# Nanobody substitutions against small ribosomal subunit protein bS6

The target was small ribosomal subunit protein bS6 from Latescibacteria bacterium.

Target sequence: MQRIYEMVVVLDPQLEDEGREAAIGRIKDLLSARGGEVLSVEHWGVRRLAYEIRKRRQGYYILFFFRADGSTIPEFERNLNMDDAVLRHLIIVSEENPTAQEAA

Starting nanobody, numbered sequentially along the chain: EVQLVESGGGLVQPGGSLRLSCAASGFTSKLYIDAWFRQAPGKEREGVSGIMARVGAIYYADSVKGRFTISSDNAKNTVYLQMNSLRPEDTAVYYCARASARGPPNFPNSKNYYWGKGTLVTVSS

The two are predicted to dock like this:
């Protein structure tokens, strides 16, 4: 049974545009391989971290809305944890429908 | 009904410390920004610090960097502002605020803050 999720991903701030787009592509591929779909991607940009992660004091924040079967989330999170570009992530069940405006 | 309740204000000498607390209740959003603002007499309200506790983002105004520390306790739904090395120019009413973090957050310029009633901090020699 599929649900809509919100996910904040914190990427390595030293990635350039190409590296960030590659990380987003990997996330899209991971979800689609298991029947899910990214609904929107909102770039929040560089933010200061409350504490260091892998010696980074900043992170590049992205908000995803996606649809997925809840049973696929644990493996998806394991893949995010192994991705060197991803410093941190947070997934929550969405309380709202994503907007139709996909260009930020 | 949503509420933000500040506490911890008071009178302190220059160089002293205070810790402000803000207890939130009634909010349903699971992705939000907590912030502290202050307003000195005759001046406009200004942003002091902000935190998106669930994802680890923080902000400090230049005038308080290195002296103030924002933190949160998600289990108690409470945000804190530790204020060290206080100066007379830090005298103000300090307001806690919370906004739902929809769209790109623009610390501290989010437009949909819910505001607490404020707590007075006086730093006097």
């Amino acid at each position: 049974m599929q649900r809509i999720y919100e996910m904040v991903v914190v990427l390595d701030p030293q990635l350039e545009d190409e590296g960030r787009e590659a990380a987003i592509g990997r996330i899209k591929d991971l979800l689609s391989a298991r029947g899910g779909e990214v609904l929107s991607v909102e770039h929040w940009g560089v933010r200061r971290l409350a504490y260091e992660i892998r010696k980074r004091r900043q992170g590049y924040y992205i908000l995803f809305f996606f649809r997925a079967d809840g049973s696929t989330i644990p493996e998806f999170e394991r893949n995010l944890n192994m991705d060197d570009a991803v410093l941190r992530h947070l997934i929550i069940v969405s309380e709202e429908n994503p907007t139709a405006q996909e260009a930020a | 009904e949503v509420q933000l309740v500040e506490s911890g204000g008071g009178l302190v000498q220059p160089g002293g410390s205070l810790r402000l607390s803000c207890a939130a209740s009634g909010f349903t959003s699971k992705l939000y920004i907590d912030a502290w603002f202050r307003q000195a007499p005759g001046k406009e309200r200004e942003g002091v610090s902000g935190i998106m506790a669930r994802v680890g983002a923080i902000y400090y105004a230049d005038s308080v960097k290195g002296r103030f520390t924002i933190s949160s306790d998600n289990a108690k739904n409470t945000v804190y502002l530790q204020m060290n090395s206080l100066r007379p120019e830090d005298t103000a009413v300090y307001y806690c605020a919370r906004a739902s973090a929809r769209g790109p957050p623009n610390f501290p310029n989010s437009k949909n803050y819910y505001w607490g009633k404020g707590t007075l901090v006086t730093v006097s020699s």

Nothing here was measured experimentally; all structures and binding effects are computational predictions.

## Trial 1: G56R/R102I

In the binder's CDR2, G56 made a backbone-to-backbone hydrogen bond with target A50, while R102 in CDR3 formed salt bridges with target E6 and E96. G56R/R102I was predicted to destabilize the complex severely, and the starting design remained the incumbent.

The variant could not be placed reliably on the target. Arginine may have crowded the backbone pairing, and isoleucine could not replace the salt bridges, but this trial could not separate those effects.

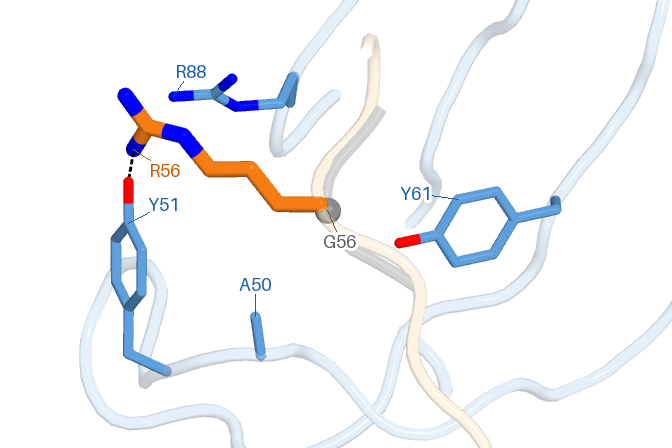
G56R near target A50, Y51, Y61 and R88, with the old side chain in gray, the new one in orange and target residues in blue. Here and below, any dashes link polar atoms that lie close in one sampled model; the discussion ignores those that don't recur across predictions.

## Trial 2: G103T

The backbone of binder G103, in CDR3, was hydrogen-bonded to target W44. The binder with G103T roughly matched the incumbent in predicted binding and was not kept.

T103 only grazed W44. The original hydrogen bond was apparently dispensable, and threonine offered little in its place.

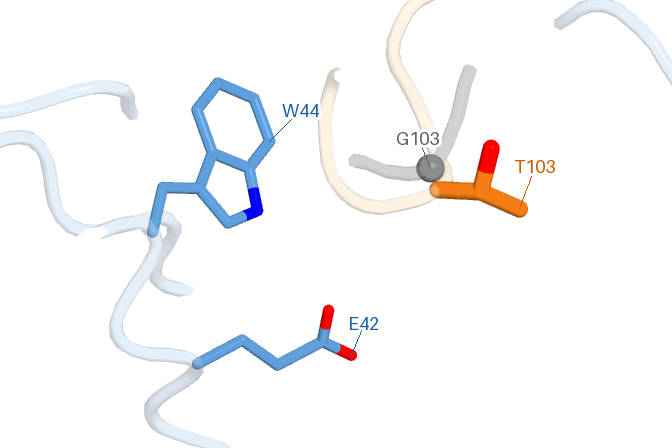
G103T beside target E42 and W44.

## Trial 3: V55Y

Binder V55, in CDR2, nestled against target V8, Y61 and L90, with a backbone hydrogen bond to Y61. In the model, V55Y greatly impaired recognition of the target, so valine stayed.

No dependable binding mode emerged. Valine suited this largely hydrophobic patch of strand residues, which probably lacked room for a long aromatic side chain with a polar tip.

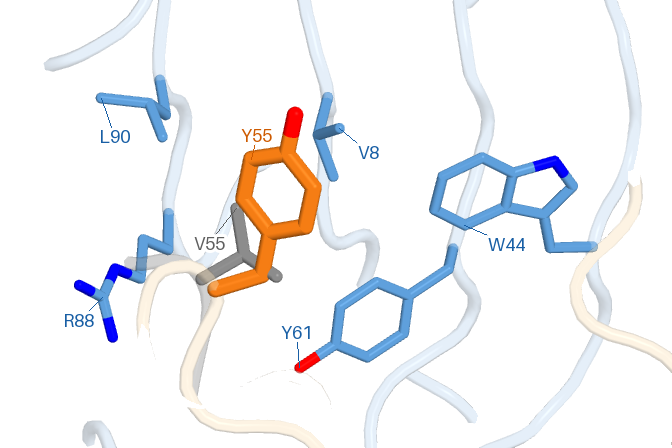
V55Y among target V8, W44, Y61, R88 and L90.

## Trial 4: G56A

G56A added a methyl group to the CDR2 glycine whose backbone paired with target A50. Swapping in alanine gave a stronger predicted binder, which became the incumbent.

A56 kept the A50 bond, rested against target Y51 and made a backbone hydrogen bond to target Y61. The methyl probably filled a small space and steadied the loop. Binder G103 lost its bond to target W44, again suggesting that this bond mattered little.

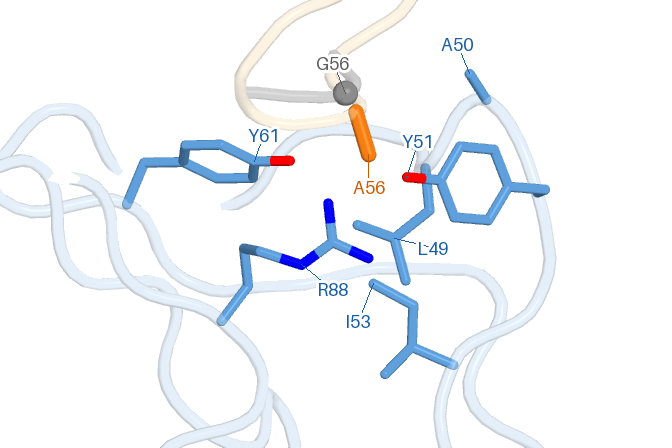
G56A with target L49, A50, Y51 and Y61.

## Trial 5: I58V

Binder I58, in CDR2, paired its backbone with that of target R48 and lay against R48 and A50. The I58V variant was predicted to bind more tightly and took over as the incumbent, carrying G56A with it.

V58 made the same contacts, so these did not explain the gain. Both residues are β-branched and suit an extended backbone; the shorter one may simply have fitted more comfortably.

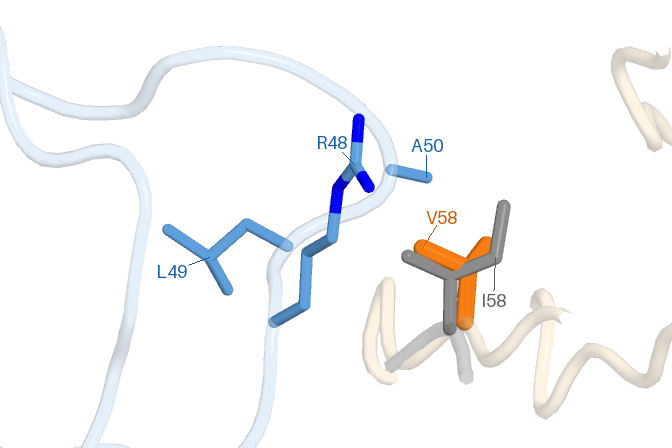
I58V alongside target R48, L49 and A50.

## Trial 6: K30P

Binder K30, in CDR1, leaned on target I92. For the K30P variant, modelled binding deteriorated, and the incumbent stood.

P30 still touched I92, leaving no obvious cause at the interface. Proline removed a charge and restricted the backbone, either of which might have been costly in this background.

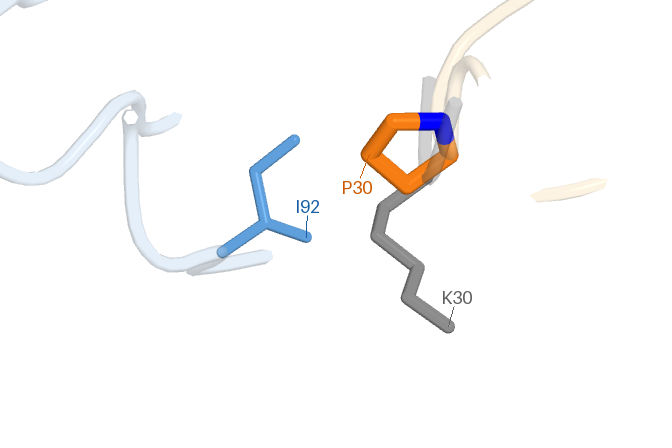
K30P next to target I92.

## Trial 7: A57P

Binder A57, in CDR2, sat against target Y61 and hydrogen-bonded to it through the backbone. A57P sharply destabilized the predicted complex and was discarded.

The variant had no well-defined position on the target. Proline lacks an amide hydrogen and constrains the chain, so it probably disrupted a stretch where positions 55 to 58 all used backbone hydrogen bonds.

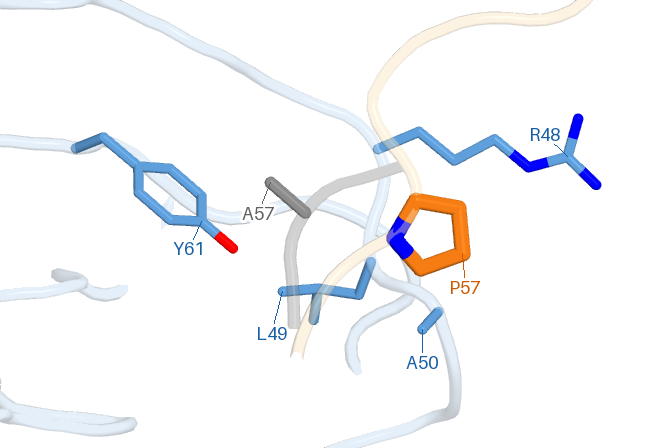
A57P laid onto the earlier design's pose, with target R48, L49, A50 and Y61.

## Trial 8: A56K

Binder A56 held the backbone pairing with target A50 and touched target Y51. The binder with A56K was predicted to underperform the incumbent by a wide margin, and alanine was retained.

As with the arginine-containing variant in trial 1, no trustworthy complex was obtained. A long, positive side chain probably fitted poorly in a space suited to a methyl, and nearby target R88 may have repelled it.

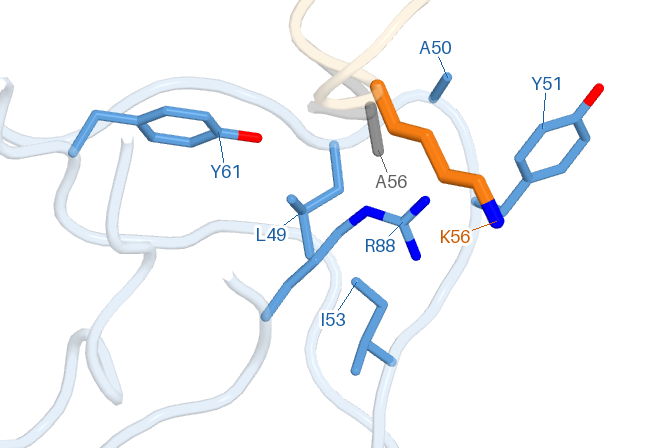
A56K near target A50, Y51, Y61 and R88.

## Trial 9: L31I

Binder L31, in CDR1, made a hydrophobic contact with target V8. According to the model, L31I badly impaired recognition, and the incumbent was unchanged.

I31 met target L90 and I92 instead of V8. The two residues have the same size and similar hydrophobicity, so shape was the likely problem: isoleucine branches closer to the backbone.

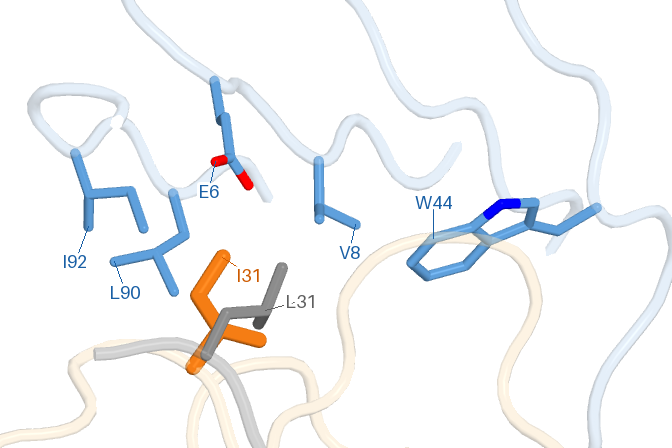
L31I among target V8, W44, L90 and I92.

## Trial 10: L31V

L31V shortened the same CDR1 leucine that contacted target V8. Swapping in valine left a much weaker predicted binder, so leucine stayed.

V31 reached only target I92. With both β-branched replacements faring poorly, the position seemed to need leucine's particular geometry, whether for reaching the target or for shaping the loop.

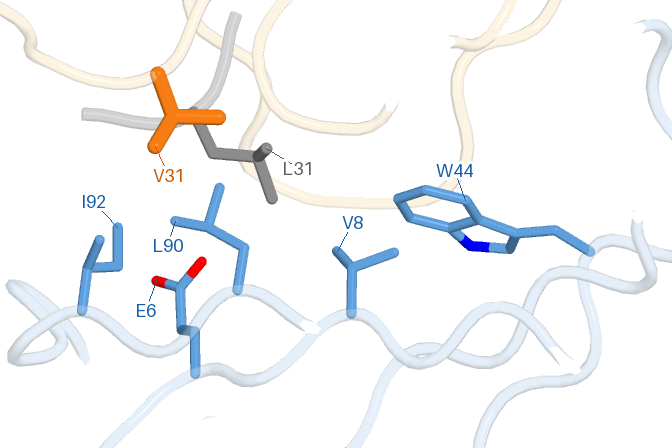
L31V with target V8, W44, L90 and I92.

## Trial 11: A56Y/R102P

In the incumbent, binder A56 engaged target A50 and Y51, and binder R102 lay against target E96 in a salt bridge. The A56Y/R102P variant was computed to bind far less tightly and was dropped.

Y56 preserved those contacts and also reached target R88. P102 touched target W44 but gave up the salt bridge, and binder framework residue Y60 lost contact with target R48. Bulk at 56, lost charge at 102 or a stiffened CDR3 could each have contributed.

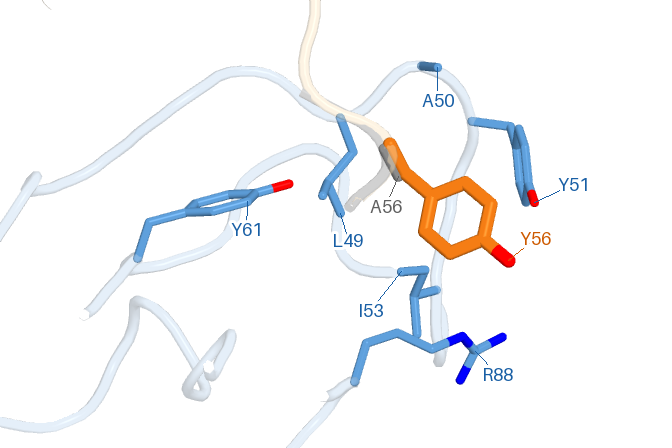
A56Y near target A50, Y51, Y61 and R88.

## Trial 12: K30P/A57L

Binder K30 rested on target I92, while binder A57 touched target Y61 and made a backbone hydrogen bond to it. For K30P/A57L, predicted binding improved, and both substitutions joined G56A and I58V in the new incumbent.

P30 kept the I92 contact. L57 preserved the Y61 interactions and extended to target R47, probably covering the aliphatic part of that arginine. In CDR3, R102 gained a salt bridge with target E42 and P104 met R47, while P105 left target W44. Since K30P alone had hurt the same incumbent, A57L was the likely source of the gain.

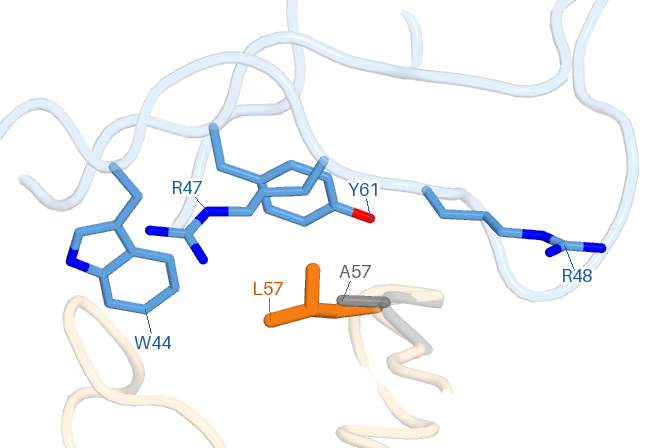
A57L among target W44, R47, R48 and Y61.

## Trial 13: P105L

By now binder P105, in CDR3, only brushed target R47. P105L was predicted to destabilize the complex markedly and was not adopted.

L105 reached target W44, but the binder shifted. Its A53, V55 and A56 found new contacts with target Y51, R88 and L49, respectively. Meanwhile binder M52 left W44, and target R48 lost both its backbone pairing with V58 and its contact with Y60. Proline had probably been holding CDR3 in a shape compatible with the original docking.

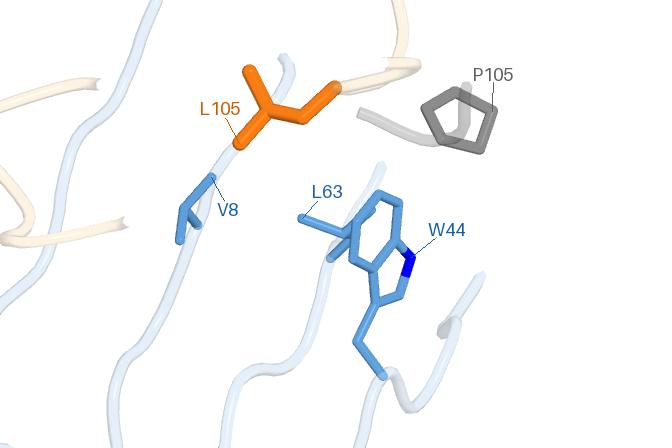
P105L with target V8, W44 and L63, the old binder laid onto the new pose.

## Trial 14: L57F

Binder L57 lay against target R47 and Y61, with its backbone bonded to Y61. The binder with L57F fell far short of the incumbent in the prediction, and leucine was kept.

F57 retained these contacts and added target W44, but the pose moved. Binder M52, A53 and V55 picked up target V8, Y51 and V10, respectively, while V58 and Y60 both came away from target R48. The site apparently had room for more than alanine, but not for a rigid ring without displacing CDR2.

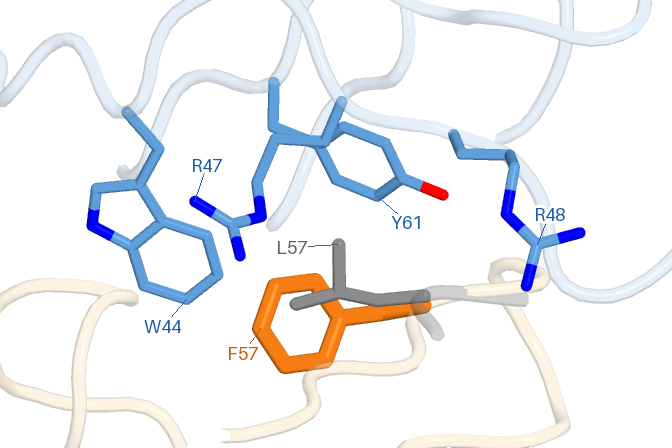
L57F among target W44, R47, R48 and Y61.

## Trial 15: A101Y/P105L

In CDR3, A101 had no persistent contact with the target, and P105 just skimmed target R47. In the model, A101Y/P105L strongly impaired recognition, so the incumbent remained.

Neither new side chain engaged the target consistently, and the binder again shifted. Its I51, A53 and A56 gained contacts with target A50, Y51 and L49, respectively. However, binder M52 left target W44, V58 lost its pairing with target R48, and R102 lost target E42. P105L alone had caused similar trouble, so the tyrosine did not rescue it, and its own effect was unclear.

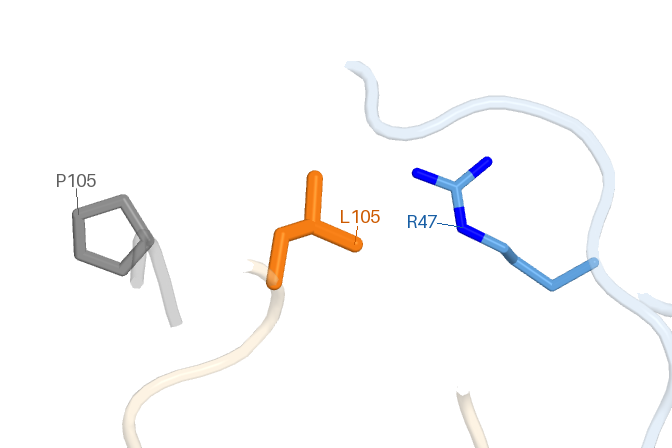
P105L near target R47, the old binder laid onto the new pose.

## Trial 16: Y32H

Binder Y32, in CDR1, made no lasting contact with the target. Swapping in histidine left an about equally good predicted binder, and the incumbent was retained.

H32 did not engage the target either, which probably explained why exchanging one ring for another mattered so little.

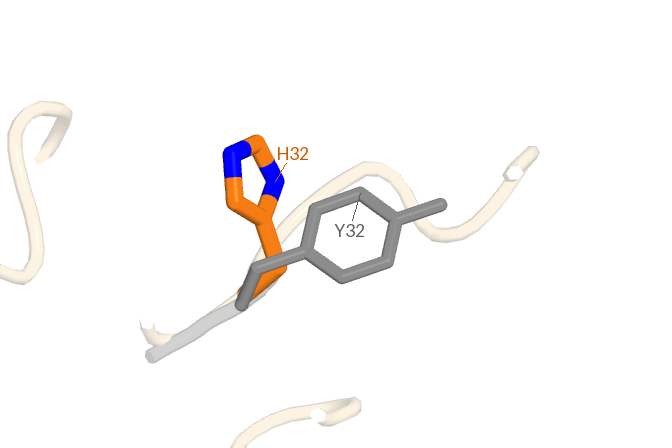
Y32H, with no target residue close enough to be drawn.

## The final design and what the target favors

The best design was K30P/G56A/A57L/I58V, from trial 12. It was predicted to bind far better than the starting nanobody, with a confidently modelled interface.

Final sequence: EVQLVESGGGLVQPGGSLRLSCAASGFTSPLYIDAWFRQAPGKEREGVSGIMARVALVYYADSVKGRFTISSDNAKNTVYLQMNSLRPEDTAVYYCARASARGPPNFPNSKNYYWGKGTLVTVSS

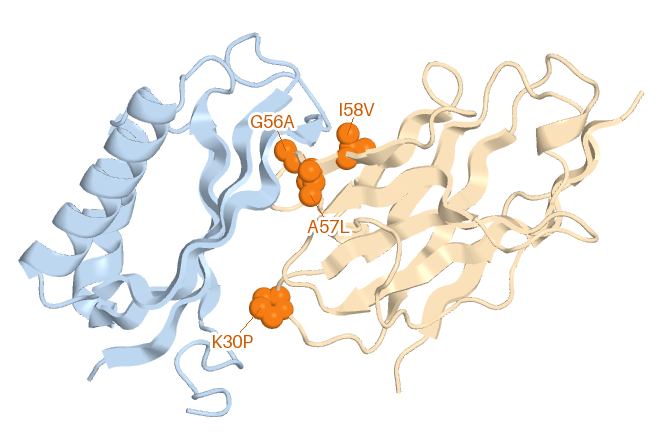
The whole final complex, with the target in pale blue, the binder in pale orange and the side chains that differ from the start as orange spheres.

The predictions favored an interface built on CDR2, with the backbones of binder positions 56 and 58 paired to target A50 and R48. The preferred side chains were nonpolar and closely sized: valine at 55 against target V8, Y61 and L90, alanine at 56 beside Y51, leucine at 57 against R47 and Y61, and valine at 58 along R48 to A50. Binder M52, R54 and Y60 added contacts with target W44, L90 and R48, respectively, but were never varied.

Outside CDR2, the predictions favored leucine at 31, which ended up against target L90, and proline at 105, probably for loop shape. Binder P104 covered target W44 and R47. R102 finished in salt bridges with target E42 and E96 and against L63 and F65, so arginine looked worth keeping, although it was never replaced on its own. Positions 32 and 103 tolerated the substitutions tried, and P30 was carried along without evidence of a benefit of its own.

The models argued against aromatic rings at 55 and 57, proline at 57, lysine and probably other large residues at 56, β-branched residues at 31, and leucine at 105. New contacts did not compensate when the binder shifted and lost its backbone pairing with target R48.